A tryptophan surrounded by charged side chains marks the binding site on the target, a HEAT repeat domain-containing protein. All structures and outcomes here are computed, and none has been checked by experiment.

Target sequence: MPNKTDKEIFTEIRAITKDKAQWNTAIDDVAAKLGDRYSTAVKAKALWLLGEMGLQYPLSVQPYIEQIAGYLQNDNPKLRERSVNALGRIGRANKDLILPYFDTMMNMRSDTAEAVRLAFVWACENIATNASELFCDKLEMFYELISDKGERVRIEAPEMFRVMGKRLPHSVEPYLKKLERFAEYDVHPVVRIHTSGAIRITKRALEESKNAANE

Starting minibinder, 91 residues: MTEEQKRQLAYVIFLAIQKNGHPFIDGSLSKESLQEAAEDAVELSDGEPSVEAVFAELREELAGEPGVSEELLDRLEADSRQYLRERFGLS

This is the structural model for those sequences.
Amino acid sequence: MPNKTDKEIFTEIRAITKDKAQWNTAIDDVAAKLGDRYSTAVKAKALWLLGEMGLQYPLSVQPYIEQIAGYLQNDNPKLRERSVNALGRIGRANKDLILPYFDTMMNMRSDTAEAVRLAFVWACENIATNASELFCDKLEMFYELISDKGERVRIEAPEMFRVMGKRLPHSVEPYLKKLERFAEYDVHPVVRIHTSGAIRITKRALEESKNAANE
Amino acid sequence: MTEEQKRQLAYVIFLAIQKNGHPFIDGSLSKESLQEAAEDAVELSDGEPSVEAVFAELREELAGEPGVSEELLDRLEADSRQYLRERFGLS
Repeated sequence: MPNKTDKEIFTEIRAITKDKAQWNTAIDDVAAKLGDRYSTAVKAKALWLLGEMGLQYPLSVQPYIEQIAGYLQNDNPKLRERSVNALGRIGRANKDLILPYFDTMMNMRSDTAEAVRLAFVWACENIATNASELFCDKLEMFYELISDKGERVRIEAPEMFRVMGKRLPHSVEPYLKKLERFAEYDVHPVVRIHTSGAIRITKRALEESKNAANE
Repeated sequence: MTEEQKRQLAYVIFLAIQKNGHPFIDGSLSKESLQEAAEDAVELSDGEPSVEAVFAELREELAGEPGVSEELLDRLEADSRQYLRERFGLS
């Protein structure tokens, strides 16, 4: 029965992680670690690595996406966190693969666990990097998350405005005045730094848009 | 350390690196991968992990990543350790 301990399995996963040239052939072995016999910790590690592998080889991870997404509503917040992270990484590579789960992912903005809300923000940041159009009418939820009770969520929510500001600056433009208050007065120095960066990137992109139109 | 304490230490280290990070965080290494590396480094520093011990493990985790040179790692570690000391009293 105890063929491998969690520590032995982590060692195997770490070896696979470091050998990126073999990722495409190792995906099935990593996905097998989502089996019911494995601990929460092993499953969480496997979910993280499947997300990274899916960024590089989205079509090879595709057979496992439904299984990964099955953890979005799991009772354990660690598995919810890792599943939304993984779908974010996969969606960065190929938005179409995660679209069936997109609405379920959006509902995680109000998850009871801070770590899950943080992972939701990061997943959205990933997807928006190459599919910003999916978020052009959703920025209000990230504006609200700048005031989240979780410190990590407050720190990271402004980064969504940086990503969107670079790619779709007109969608961020209505928020610039409101964001200036956080950039100048928020009690947390990292919130001020990240919000200032988002404002700066957005203004630069707006200016570049005007200059391109005038050429 | 409790699991909660390990996660807090890993997040604080991740934040220090992110604040002092270079373009490799935006292009070469994801935030999720950096946080995973920090969590692994804390876990591998069994017993009572120190910031120094965690950075030693973290340096090994980041070795070989595209755009990550030894010079960059030296600067990143120095800046991150200063940030941790000043903001959190860690050493």

In the starting model, binder F14, K31, E32 and Q35 gather around that tryptophan, target W122. Farther along binder helix 2, E36, E39 and D40 form salt bridges with a basic patch made of target K45, K78 and R82.

Step 1 edits binder helix 1: F to K at position 14 and K to R at position 19. F14 rests on target W122, and K19 grazes target I193. What follows for predicted binding is a large enhancement, and both edits are kept. Binder K14 now lies against target R152 despite their like charges, and R19 reaches target V190. The new packing may help, but neither edit can be credited alone.

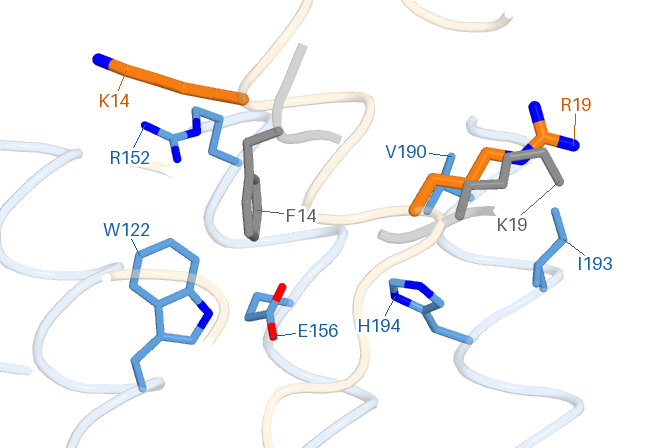
F to K at position 14 and K to R at position 19, with old side chains gray, new ones orange, and target residues including W122, R152 and V190 blue. Only one of the repeated predictions is pictured each time, with dashes for its possible hydrogen bonds; a bond that most other predictions lack is treated as absent in the text.

Step 2 tries R to Y at position 19, H to R at position 22 and S to D at position 33. Binder R19 meets target V190, H22 skims target E159 and R162, and S33 hydrogen-bonds to target E52. With these installed, the binder is predicted to be far inferior, and they are dropped. No reliable pose emerges, so contacts cannot explain the result.

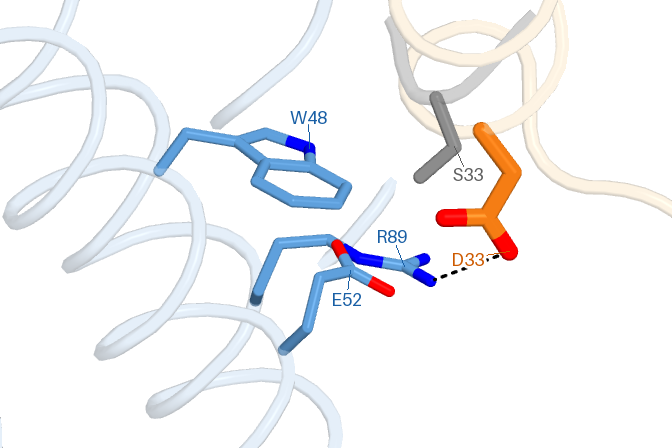
S to D at position 33, with target W48, E52 and R89.

Step 3 combines Q to A at position 18, E to D at position 32 and E to L at position 61. Binder Q18 hydrogen-bonds to target R152 and E156, E32 does so to target N126, and E61 pairs with target K18. The modelled interaction suffers greatly, so the running best stands. The variant cannot be placed with confidence. Losing the glutamine's hydrogen bonds is a plausible cause, though it is not isolated.

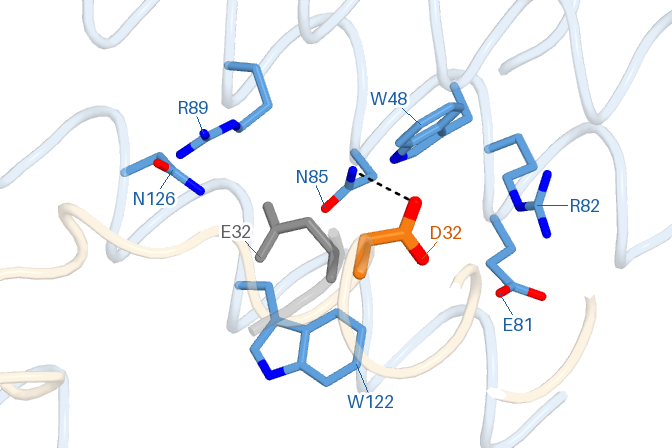
E to D at position 32, with target N85, W122 and N126.

Step 4 makes Q to H at position 35 and E to D at position 39. Binder Q35 touches target W122 and R152, while E39 forms a salt bridge with target R82. Predicted association deteriorates sharply, and neither edit is kept. The pose is uncertain, but the shorter aspartate may fall short of R82.

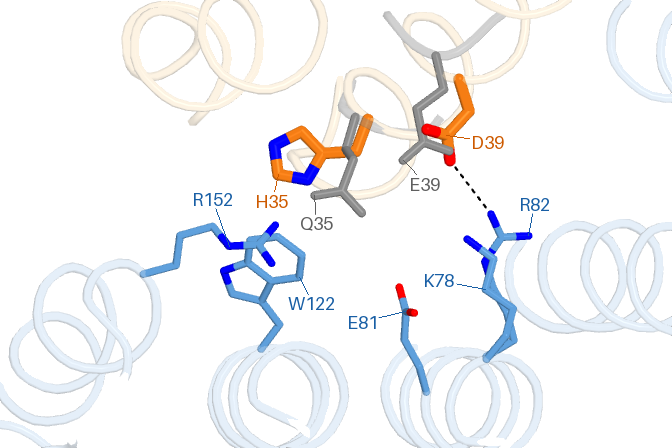
Q to H at position 35 and E to D at position 39, with target R82, W122 and R152.

Step 5 brings F to W at position 24, G to Q at position 27 and E to D at position 32. Binder F24 has no lasting target contact, G27 brushes target R92, and E32 touches target N85, W122 and N126. Computed recognition is far poorer than in the running best, which stays. Without a dependable pose the cause is unclear, although larger residues at 24 and 27 might distort the end of helix 1 and its loop.

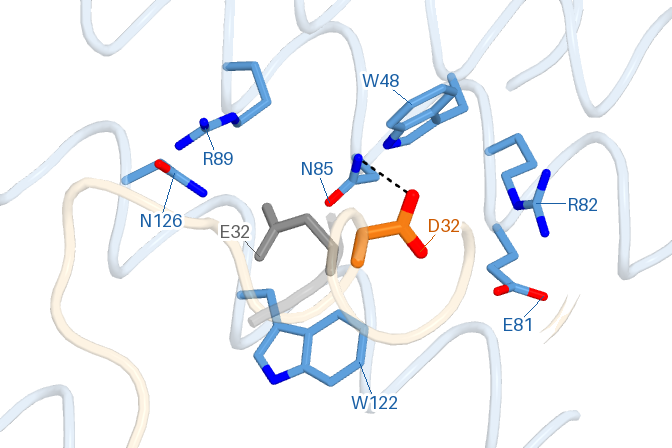
E to D at position 32, with target N85, R89, W122 and N126.

Step 6 tests Q to F at position 18, S to K at position 30 and Y to L at position 83. Binder Q18 nestles among target W122, R152, I155 and E156, whereas S30 only skims target E52 and R89, and Y83 grazes target V190. The variant is predicted to perform far worse than the running best and is discarded. No trustworthy pose results. A phenyl ring cannot replace the amide's hydrogen bonds, which again casts suspicion on position 18.

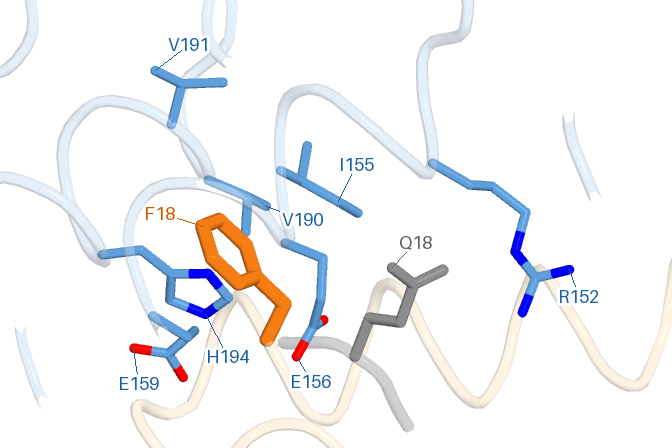
Q to F at position 18, laid onto the earlier design's pose, with target R152, I155, E156 and H194.

Step 7 changes the binder by A to L at position 10, E to A at position 61 and P to D at position 66. Of the old residues, only E61 steadily engages the target, at K18. Binding is predicted to improve, and all three edits carry forward. Binder A61 hardly reaches K18, and L10 and D66 make no lasting target contact. Elsewhere, binder Q18, S30 and D40 gain packing against target L118, R89 and R14 respectively, suggesting an indirect improvement in fit.

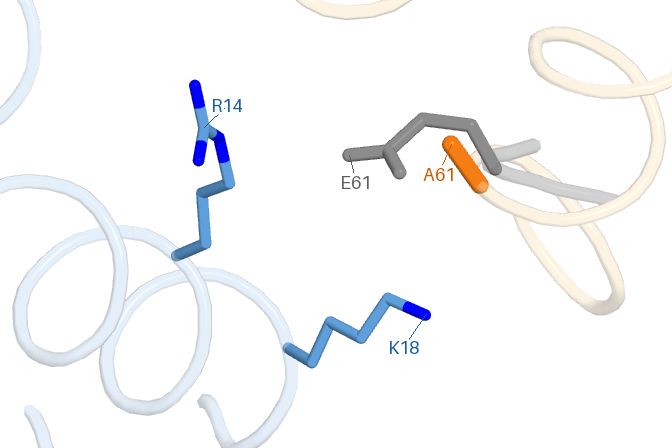
E to A at position 61, with target R14 and K18.

Step 8 pairs H to R at position 22 with E to D at position 32. Binder H22 leans on target R162, and E32 touches target N85, W122 and N126. With these installed, the binder is expected to be about equivalent, and the running best stays. Binder R22 gains a salt bridge to target E159 but sits near the positive R162 and R200 of the target. Binder D32 keeps its packing and loses the N126 hydrogen bond. Gains and costs may cancel.

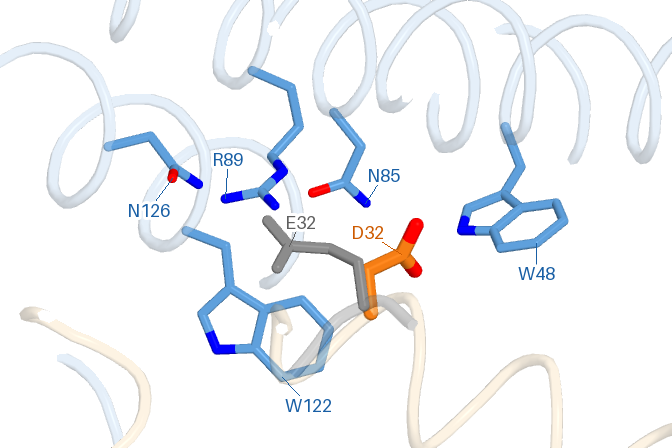
E to D at position 32, with target W48, N85, W122 and N126.

Step 9 introduces G to E at position 27, K to N at position 31 and Q to V at position 35. Binder G27 brushes target R92. K31 and Q35 flank target W122, the former pairing with target E125 and E156 and the latter hydrogen-bonding to target R152. The modelled interaction is essentially unaffected, and the edits are not kept. Binder N31 still meets W122 without the salt bridges, while V35 and E27 make little contact. New packing of binder I25 against target E125 may compensate.

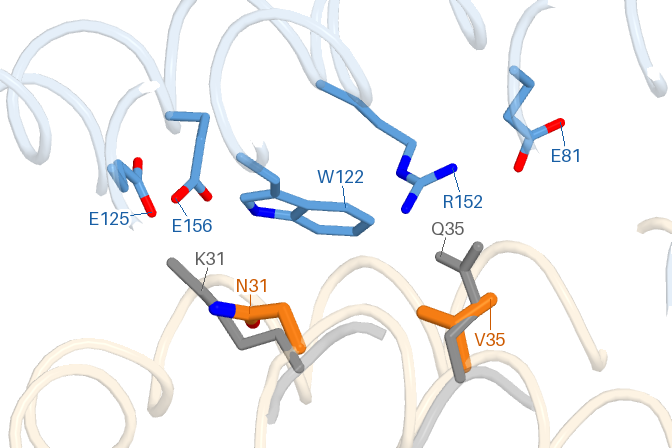
K to N at position 31 and Q to V at position 35, with target W122, E125, R152 and E156.

Step 10 makes G to W at position 27, beside target R92, and K to F at position 31, where the lysine contacts target W122, E125 and E156. Predicted association deteriorates greatly, and both are dropped. The pose shifts, with the backbone of binder W27 bonding to R92 and F31 resting on W122. Since step 9 tolerates losing the same salt bridges, aromatic bulk at either position is the likelier problem.

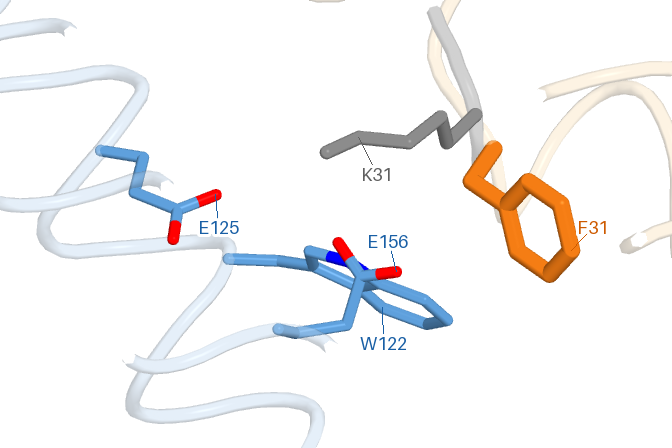
K to F at position 31, with target W122, E125 and E156.

Step 11 joins H to R at position 22 and S to D at position 33, whose old residues touch target R162 and E52 respectively. Computed recognition roughly equals that of the running best, which is retained. Binder D33 bonds to target W48 and R89, perhaps offset by like charges: it sits near E52, and binder R22 near R162. In hindsight, this suggests that the tyrosine at 19 is the trouble in step 2, although the background differs.

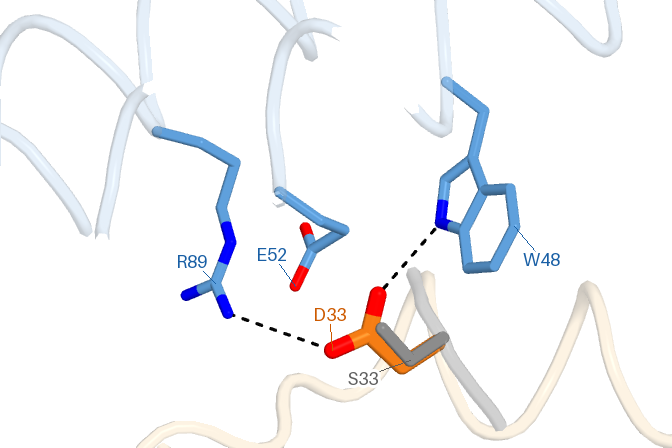
S to D at position 33, with target W48, E52 and R89.

Step 12 tries Q to R at position 35 and L to Q at position 44. Binder Q35 contacts target W122 and R152, and L44 grazes target R14. The variant is predicted to perform on par with the running best and is not adopted. Binder R35 turns to target E81, N85 and the like-charged R82, apparently an even trade, while Q44 remains peripheral.

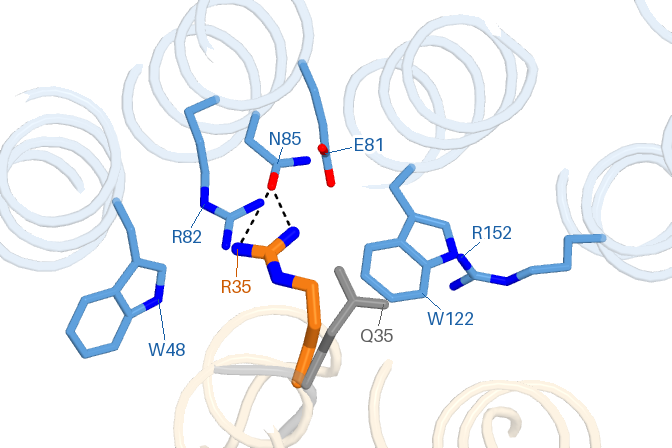
Q to R at position 35, with target E81, R82, N85 and W122.

Step 13 changes the binder by K to R at position 14 and L to G at position 44. K14 lies against target R152, and L44 skims target R14. No net effect on binding is predicted, so the running best stands. The new arginine meets R152 much as lysine does, and the glycine gives up only a marginal contact, which probably explains the tie.

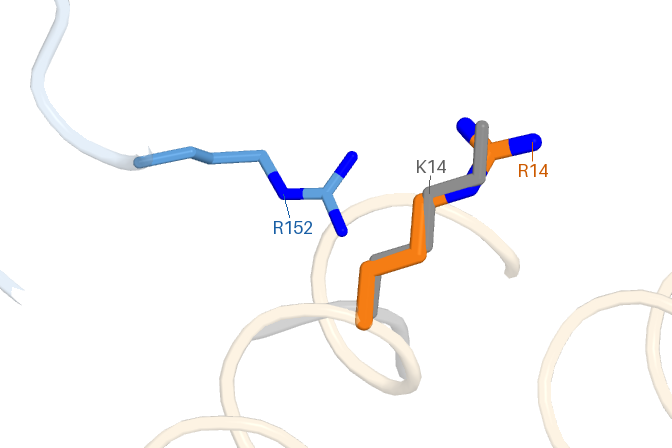
K to R at position 14, with target R152.

Step 14 combines K to E at position 31, E to D at position 32 and D to Q at position 40. Binder K31 pairs with target E125 and E156, E32 bonds to target N126, and D40 pairs with target R14 and K45. With these installed, the binder is expected to be inferior, and they are set aside. All those bonds disappear, though the residues keep their packing. Binder E31 hydrogen-bonds to target W122 but faces the target's glutamates, so repulsion probably adds to the loss of salt bridges at 40.

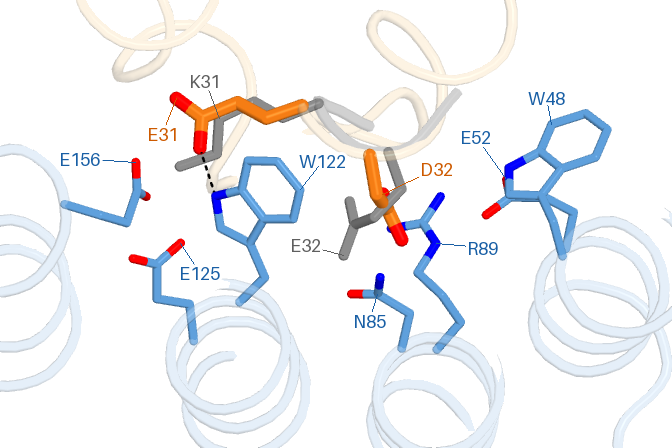
K to E at position 31 and E to D at position 32, with target N85, W122, E125 and E156.

Step 15 tests E to H at position 32 and E to L at position 65. Binder E32 touches target N85, W122 and N126, and E65 forms a salt bridge with target K20. The modelled interaction suffers greatly, and neither edit is kept. Binder H32 bonds to N85 and lies against target R89 and W122, while L65 loses touch with the target. Removing either acid from its basic surroundings could be responsible.

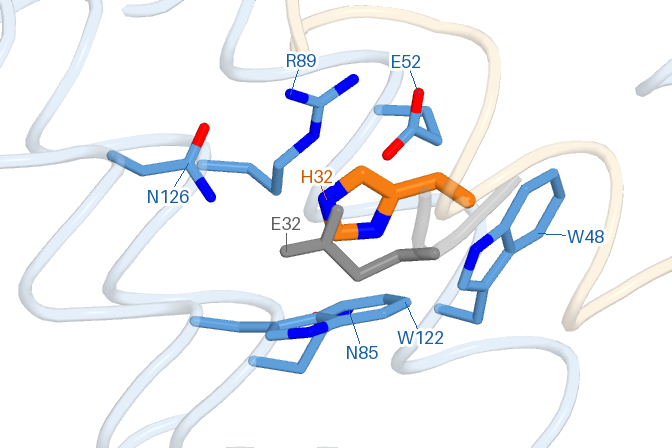
E to H at position 32, with target N85, R89, W122 and N126.

The overall best carries the edits of steps 1 and 7 and is predicted to bind far better than the start, with a confidently modelled interface.

Its sequence: MTEEQKRQLLYVIKLAIQRNGHPFIDGSLSKESLQEAAEDAVELSDGEPSVEAVFAELREALAGEDGVSEELLDRLEADSRQYLRERFGLS

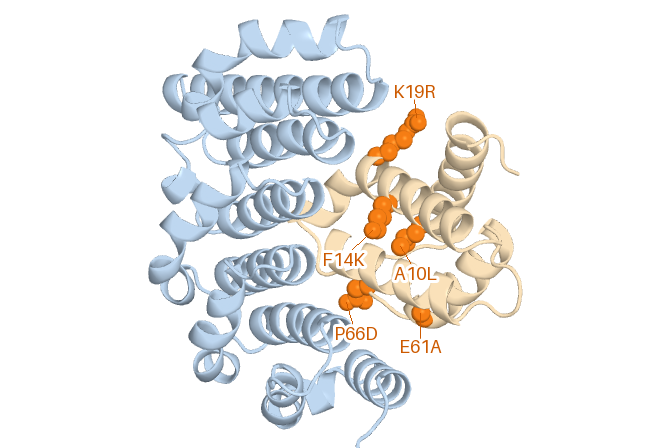
The whole final complex, with the target pale blue, the binder pale orange and side chains that differ from the start as orange spheres.

The predictions favor a binder whose first two helices surround target W122 with polar side chains that also pack. On helix 1, that means glutamine at 18, arginine at 19, and lysine or arginine at 14. On helix 2, it means lysine or asparagine at 31, an acid at 32, and E36, E39 and D40 facing target R14, K45 and R82. Binder E65 may be worth keeping for target K20, while binder positions 22, 33, 35 and 44 allow some variety.

Because the edits come in groups, the cautions are inferences too. The predictions disfavor replacing binder Q18 with a nonpolar residue, putting aromatics at 19, 27 or 31, reversing the charge at 31, shortening E39, and removing the acids at 32 and 65 together.